The target is a transcriptional regulator from Hyphomicrobiales, possibly just one domain of it.

Target sequence: MSELDDMRDALRRAIRKAGGPSVIGLAAGISQQAVGQWEICPPLRVLIVERCSGVSRYELRPDLYPLEGAPGAAGHEMQAPNGAAA

Starting nanobody, numbered sequentially along the chain: QVQLQQSGGGLVQAGGSLRLSCAASGRTASDYDMGWFRQAPGKEREFVGGITAKSGLTTYADSVRGRFTISRDDAKATVYLQMNSLKPEDTAVYYCATDRGGGGGSGPLGEIIWGQGTQVTVSS

A model of the two together, with the target as the first chain:
Amino acid sequence: MSELDDMRDALRRAIRKAGGPSVIGLAAGISQQAVGQWEICPPLRVLIVERCSGVSRYELRPDLYPLEGAPGAAGHEMQAPNGAAA
Amino acid sequence: QVQLQQSGGGLVQAGGSLRLSCAASGRTASDYDMGWFRQAPGKEREFVGGITAKSGLTTYADSVRGRFTISRDDAKATVYLQMNSLKPEDTAVYYCATDRGGGGGSGPLGEIIWGQGTQVTVSS
């Protein structure tokens, strides 16, 4: 499964776990139709979507929020979030 | 392609303040998500904070929450990062960023457009 497919799957899970695209839209200040157009989590909305859904930033956008550790610990090229990431 | 022009930065003592600016050419700032990442020497790039298109909702990394504030001037297509209570750990190259395709589903599939970067150095 490609990294892109993993990110698509993570977004679908996040929408489901949040309770639908309207929940994320309310939190993000956009319509549910706008959320419904997303293929992967927009790069600057990752923390909003994580907050709504419990799906981690490391799953939503591993290209922007890599896990720190040994190469096998995080699943692909990894840059740790600094301790500041929510 | 939109270009991001950053300004501000420099050297400041711990406890001091700086304001960074990021102007987007050819775009209305409120139509796109805008934000900031930073990269310290020998460390990975990390998200600092962002402001959402239209609604202007701000989010921040925990390490900067309460110290940094993002604001937007829609008329100037410019986003600001006000950095207060700076610490040596805030030393980094700061990059302004925007989503190439906005929040739409047919957009750039997570592509970010980066500014040129500006150095912030916080001395102890």

All structures and outcomes here are computed predictions, untested at the bench.

The first trial, D33P/A97V/G105H/G110S, is predicted to bind far worse than the starting design, which remains the parent. In that parent, Asp33 of CDR1 lies against the target's Leu44 and forms a salt bridge with its Arg45, while the backbone of Gly110 in CDR3 hydrogen-bonds to the target's Arg61. The binder's Ala97 and Gly105 make only glancing contacts. The variant cannot be docked reliably. Proline cannot keep the salt bridge, a plausible cause, though three other swaps come with it.

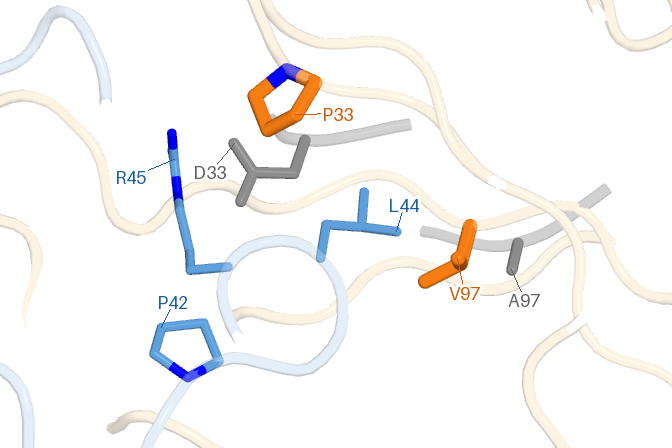
D33P and A97V near the target's Pro42, Leu44 and Arg45, with old side chains gray, new ones orange and target residues blue. Only one of the repeated predictions is pictured each time, with dashes for its possible hydrogen bonds; the text counts only contacts that most of the models share.

With T98K/G110K, the binder is expected to bind about as tightly as the parent, which we keep. The pose shifts, and these CDR3 positions give up a light touch on the target's Leu44 and the hydrogen bond to its Arg61. Neither lysine finds a lasting partner, so that bond may be dispensable.

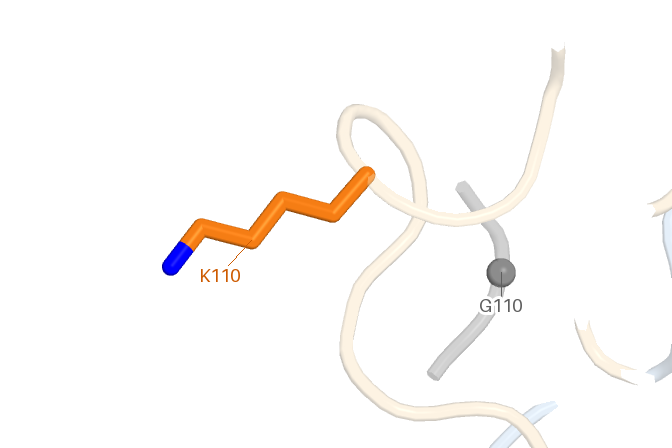
G110K, with the old binder overlaid on the new pose and no target residue near enough to draw.

With T28N/L57A in place, the binder underperforms the parent in the prediction, and both swaps are dropped. Position 28 in CDR1 makes no lasting contact either way. Leu57 in CDR2 rests on the target's Ala28, which the shorter alanine no longer reaches. The binder shifts and its framework Phe47 picks up the target's Leu44, apparently too little compensation.

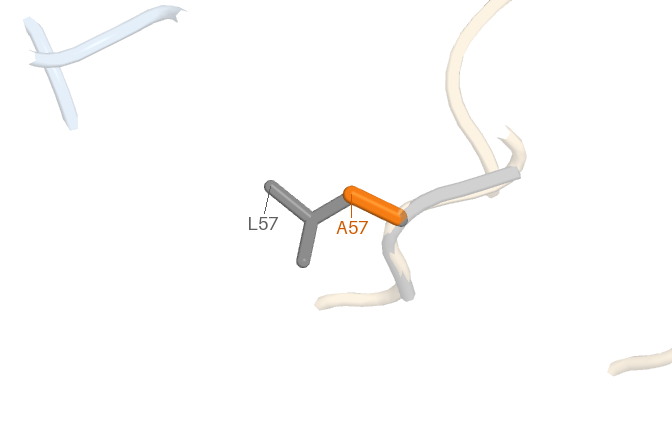
L57A, with the old binder overlaid on the new pose and no target residue within drawing range.

The D33E/L57F/L109Y/E111D variant's modelled grip is far looser than the parent's, and no dependable pose emerges. Glutamate keeps the charge that pairs with the target's Arg45 but lengthens the reach, and phenylalanine puts a ring where leucine met the target's Ala28. The two CDR3 swaps alter marginal contacts with the target's Glu39, Ile40 and Pro43. Conserving the charge does not protect this combination.

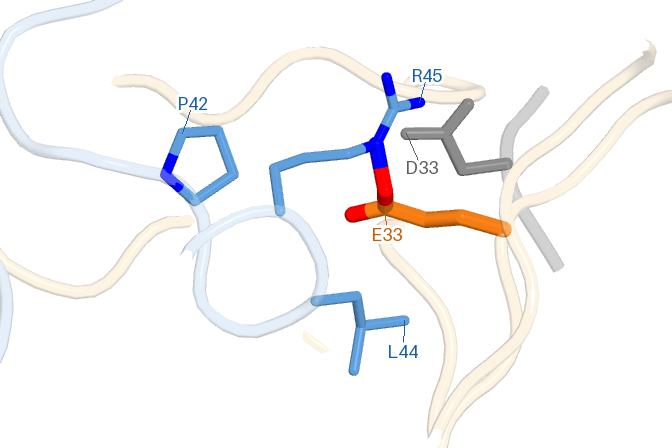
D33E beside the target's Pro42, Leu44 and Arg45.

The predicted effect of G35V/I112L on affinity is detrimental, and the pose becomes uncertain. The binder's Gly35 grazes the target's Leu44, and Ile112 in CDR3 sits against its Pro43. Valine may crowd a spot that held no side chain, but this trial cannot separate the two swaps.

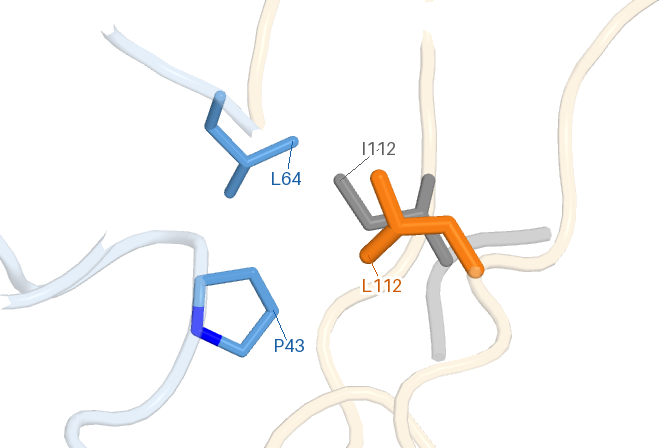
I112L near the target's Pro43 and Leu64, with the variant overlaid on the earlier pose.

Set against the parent, S55N/L109G computes as roughly equivalent and is not adopted. Ser55 in CDR2 hydrogen-bonds to the backbone of the target's Ala28, whereas asparagine, in a shifted pose, only brushes Ala28 and Gly29. Glycine at the binder's 109 loses a faint contact with the target's Glu39 and Ile40. Neither original contact looks essential.

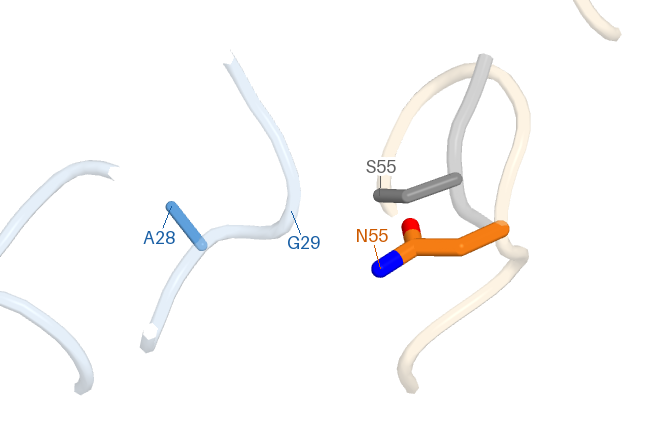
S55N beside the target's Ala28 and Gly29.

With D33N/G110L/E111F/I112V, binding is expected to be far weaker, with no trustworthy pose. Asparagine keeps the shape of the binder's Asp33 but lacks the charge for the target's Arg45. Three consecutive CDR3 swaps also remodel the stretch facing the target's Pro43 and Arg61, so either site could be responsible.

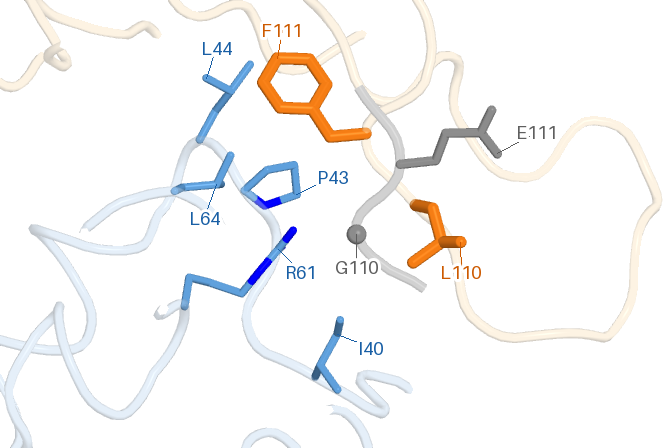
G110L and E111F, overlaid on the earlier pose, near the target's Ile40, Pro43, Leu44, Arg61 and Leu64.

Carrying D99K/G104Y, the binder falls far short of the parent in the prediction and finds no convincing placement. Asp99 in CDR3 lies against the target's Pro43, and Gly104 skims its Gln37 and Trp38. Lysine reverses a charge facing an arginine-bearing surface, while tyrosine adds bulk to a flexible glycine run; either might hurt.

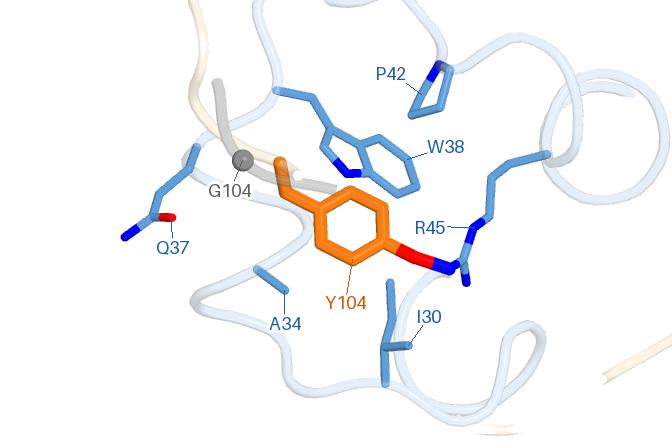
G104Y among the target's Ala34, Gln37, Trp38, Pro42 and Arg45.

The computed hold of D33V/D99I is far looser than the parent's, again without a reliable pose. Both aspartates become branched hydrophobes. These might seem to suit the target's Pro43 and Leu44, but they leave its Arg45 without the salt bridge, which probably matters more.

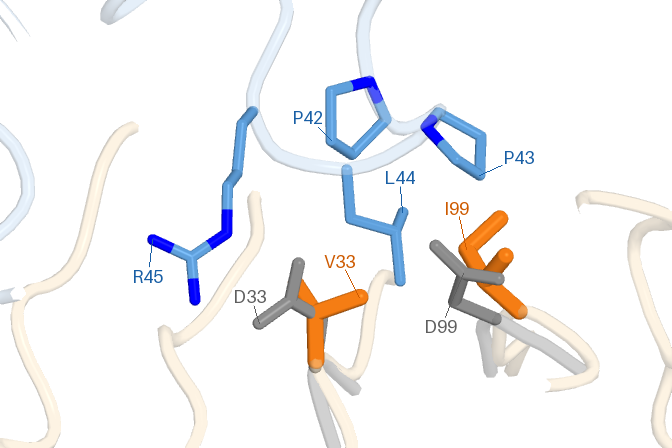
D99I and D33V, overlaid on the earlier pose, beside the target's Pro42, Pro43, Leu44 and Arg45.

For S55D/G110Q, the expected effect on affinity is strongly detrimental, and the docking is unresolved. Aspartate would bring a negative charge up to the backbone of the target's Ala28, where serine made a hydrogen bond, and glutamine restricts the binder backbone that meets its Arg61. Both positions have tolerated other swaps, so the old contacts alone do not explain the loss.

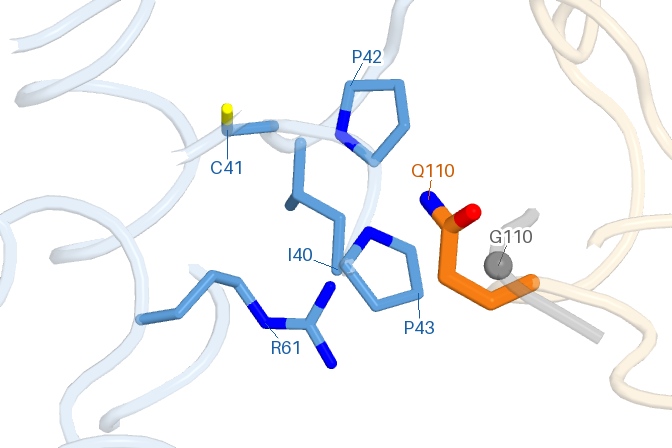
G110Q near the target's Ile40, Pro42, Pro43 and Arg61.

Compared with the parent, T52E/G103S is predicted to bind worse, and its pose is doubtful. Thr52 in CDR2 leans on the target's Arg45, and Gly103 in CDR3 grazes its Trp38. Glutamate looks like a partner for the arginine, but the nearby Ala28 and Ile48 of the target may make this spot too nonpolar for a charge.

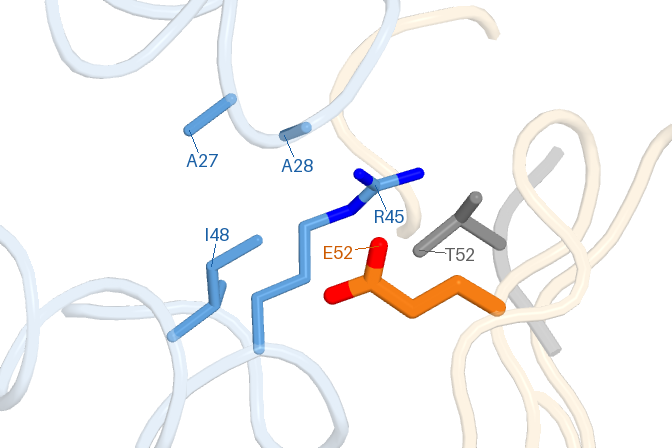
T52E among the target's Ala27, Ala28, Arg45 and Ile48.

With D33S/S106G, the binder is expected to bind far less tightly and cannot be placed with confidence, so the starting design is still the parent. Ser106 in CDR3 has only a marginal contact with the target's Gln37. The likelier culprit is serine at the binder's 33, short and uncharged where aspartate paired with the target's Arg45.

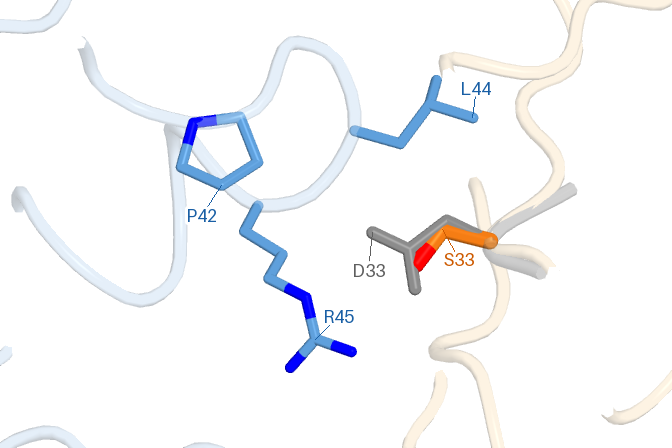
D33S, overlaid on the earlier pose, beside the target's Pro42, Leu44 and Arg45.

With S55I/S106G in place, the binder is predicted to outperform the parent and replaces it. Ile55 trades the hydrogen bond to the target's Ala28 for nonpolar contact with its Gly29, a residue with no side chain in the way. Gly106 lightly touches the target's Pro42. As the pose shifts, the backbones of the binder's Gly103 and Gly104 hydrogen-bond to the target's Arg45 and Trp38 respectively, and Leu109 reaches the target's Leu4. Since S106G is tolerated here, D33S looks more clearly at fault in the previous trial.

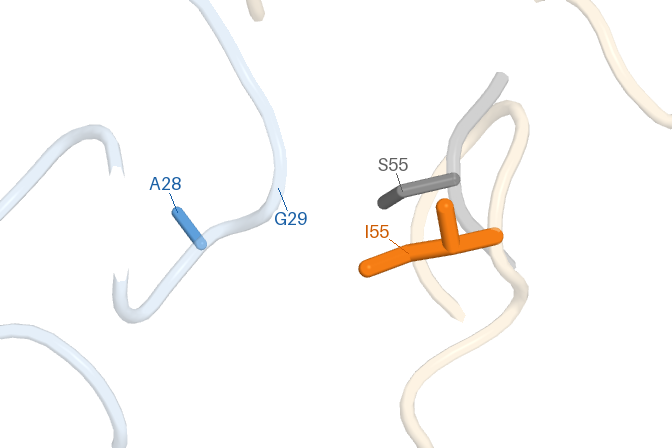
S55I beside the target's Ala28 and Gly29.

The G104R/I112L variant's modelled grip is tighter than before, and it becomes the parent. Arg104 loses the backbone hydrogen bond to the target's Trp38 and merely brushes that residue. Leu112, however, spans both the target's Pro43 and Leu44, where isoleucine covered only the proline. That wider hydrophobic contact may account for the gain, and it casts suspicion on G35V in the earlier pairing, albeit on a different parent.

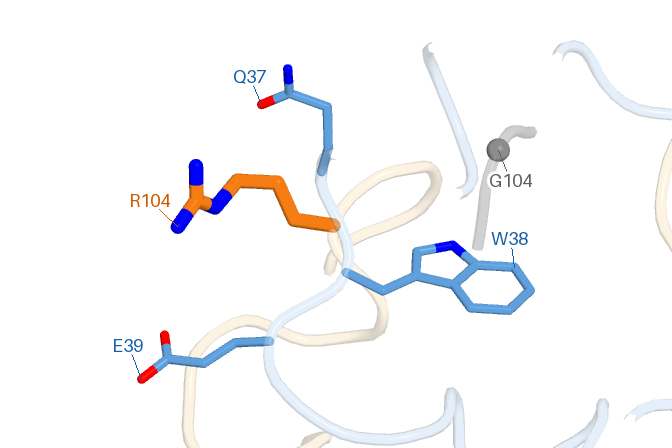
G104R near the target's Gln37, Trp38 and Glu39, with the old binder overlaid on the new pose.

No real effect on affinity is expected from T98V/G110Y, and the parent stays. Val98 loses threonine's slight contact with the target's Leu44. Tyr110 gives up the backbone hydrogen bond to the target's Arg61 but lays its ring on Ile40, perhaps an even exchange.

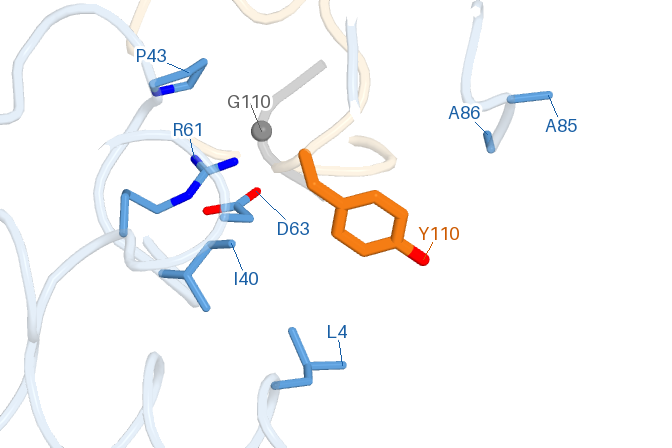
G110Y near the target's Leu4, Ile40, Pro43, Arg61 and Asp63.

Relative to the parent, T28N/R104D computes as about equal and is not carried forward. Asn28 of the binder again makes no lasting contact, which points to L57A as the trouble in their earlier pairing. Asp104 touches the target's Ala34 and restores the backbone hydrogen bond to its Trp38. Charge at this position seems to matter little on this parent.

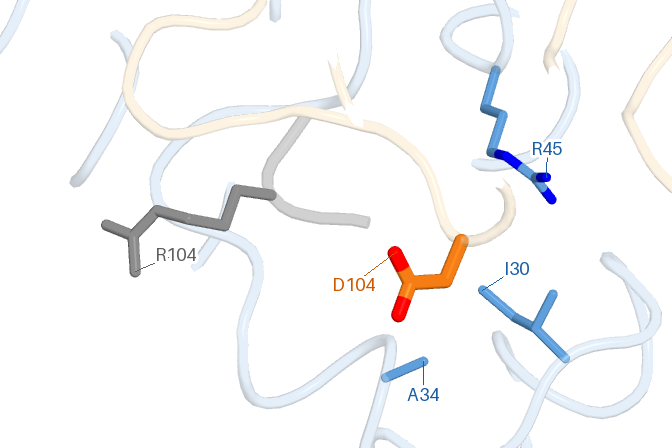
R104D near the target's Ile30, Ala34 and Arg45, with the old binder overlaid on the new pose.

With A29V/T52I/K54G/G103R, the binder is expected to bind more tightly, giving a new parent. Its positions 29 and 54 stay clear of the target. Ile52 keeps threonine's contact with the target's Arg45 and adds Ala28 and Ile48, consistent with the nonpolar setting suspected for T52E. Arg103 makes a backbone hydrogen bond to the target's Arg45, where the parent's glycine no longer held a contact. The binder's Ile55 also gains the target's Ala28, and Arg104 gains contact with Gln37 and a backbone hydrogen bond to Arg45. No single swap can claim the credit.

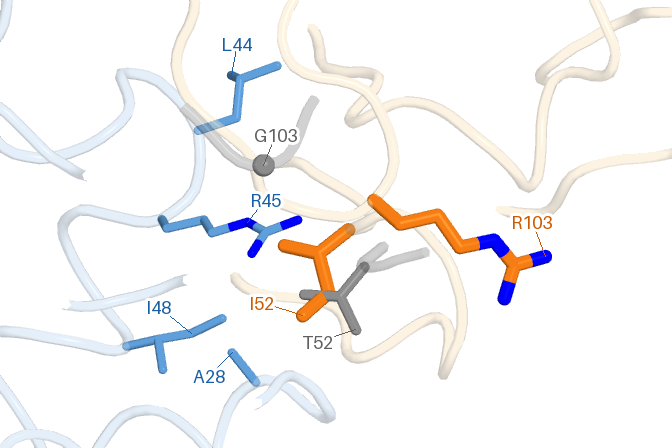
T52I and G103R near the target's Ala28, Leu44, Arg45 and Ile48.

Bearing G35D/T59S/T98R/G110E, the binder is predicted to fall far below the parent, has no credible pose and is set aside. Positions 35 and 98 both skirt the target's hydrophobic Leu44, so charges there could be costly to bury. Serine removes a methyl group from Thr59, which rests on the target's Leu47 and Ile48, and glutamate replaces the glycine bonded to its Arg61. Any of these could contribute.

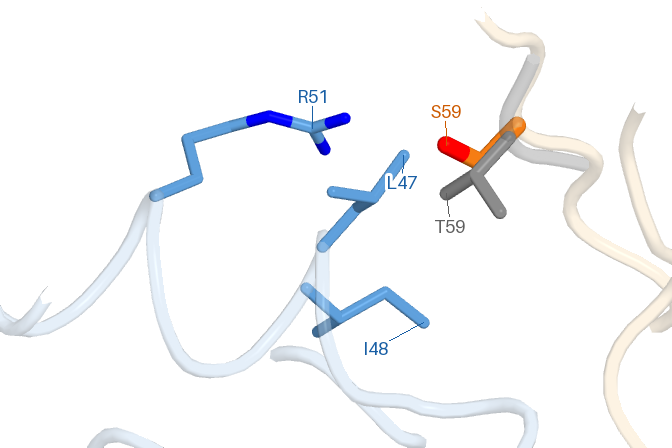
T59S, overlaid on the earlier pose, beside the target's Leu47, Ile48 and Arg51.

The best design overall carries A29V/T52I/K54G/S55I/G103R/G104R/S106G/I112L. It is predicted to bind far better than the start, with a confidently modelled interface.

Final sequence: QVQLQQSGGGLVQAGGSLRLSCAASGRTVSDYDMGWFRQAPGKEREFVGGIIAGIGLTTYADSVRGRFTISRDDAKATVYLQMNSLKPEDTAVYYCATDRGGRRGGGPLGELIWGQGTQVTVSS

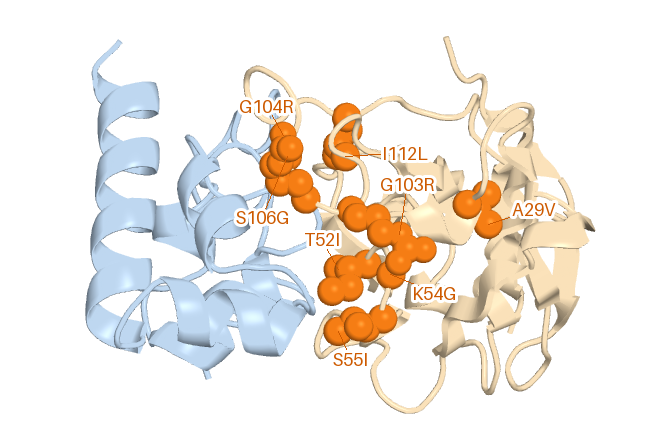
The final complex, with the target pale blue, the binder pale orange and side chains that differ from the start as orange spheres.

The predictions favor a binder centered on the target's Pro43, Leu44 and Arg45. Keep Asp33 for the salt bridge to Arg45: every variant that replaces it fares far worse, though always alongside other swaps. Asp99, against Pro43, is also best retained, on thinner evidence. The target's Pro43, Leu44, Leu47, Leu64 and Tyr65 take hydrophobic cover from the binder's Leu112, Phe37 and Phe47. In CDR2, aliphatic side chains at 52, 55 and 57, together with Thr59, suit the target's Ala28, Gly29, Leu47 and Ile48.

In CDR3, the binder's Arg103 and Arg104 make backbone hydrogen bonds to the target's Arg45, and Arg104 also bonds to Gln37 and Trp38, so loop placement may count for more than charge. The bond from Gly110 to the target's Arg61 appears replaceable. The predictions argue against trimming the binder's Leu57 and, more tentatively, against acids at 52 or 55 and any side chain at 35.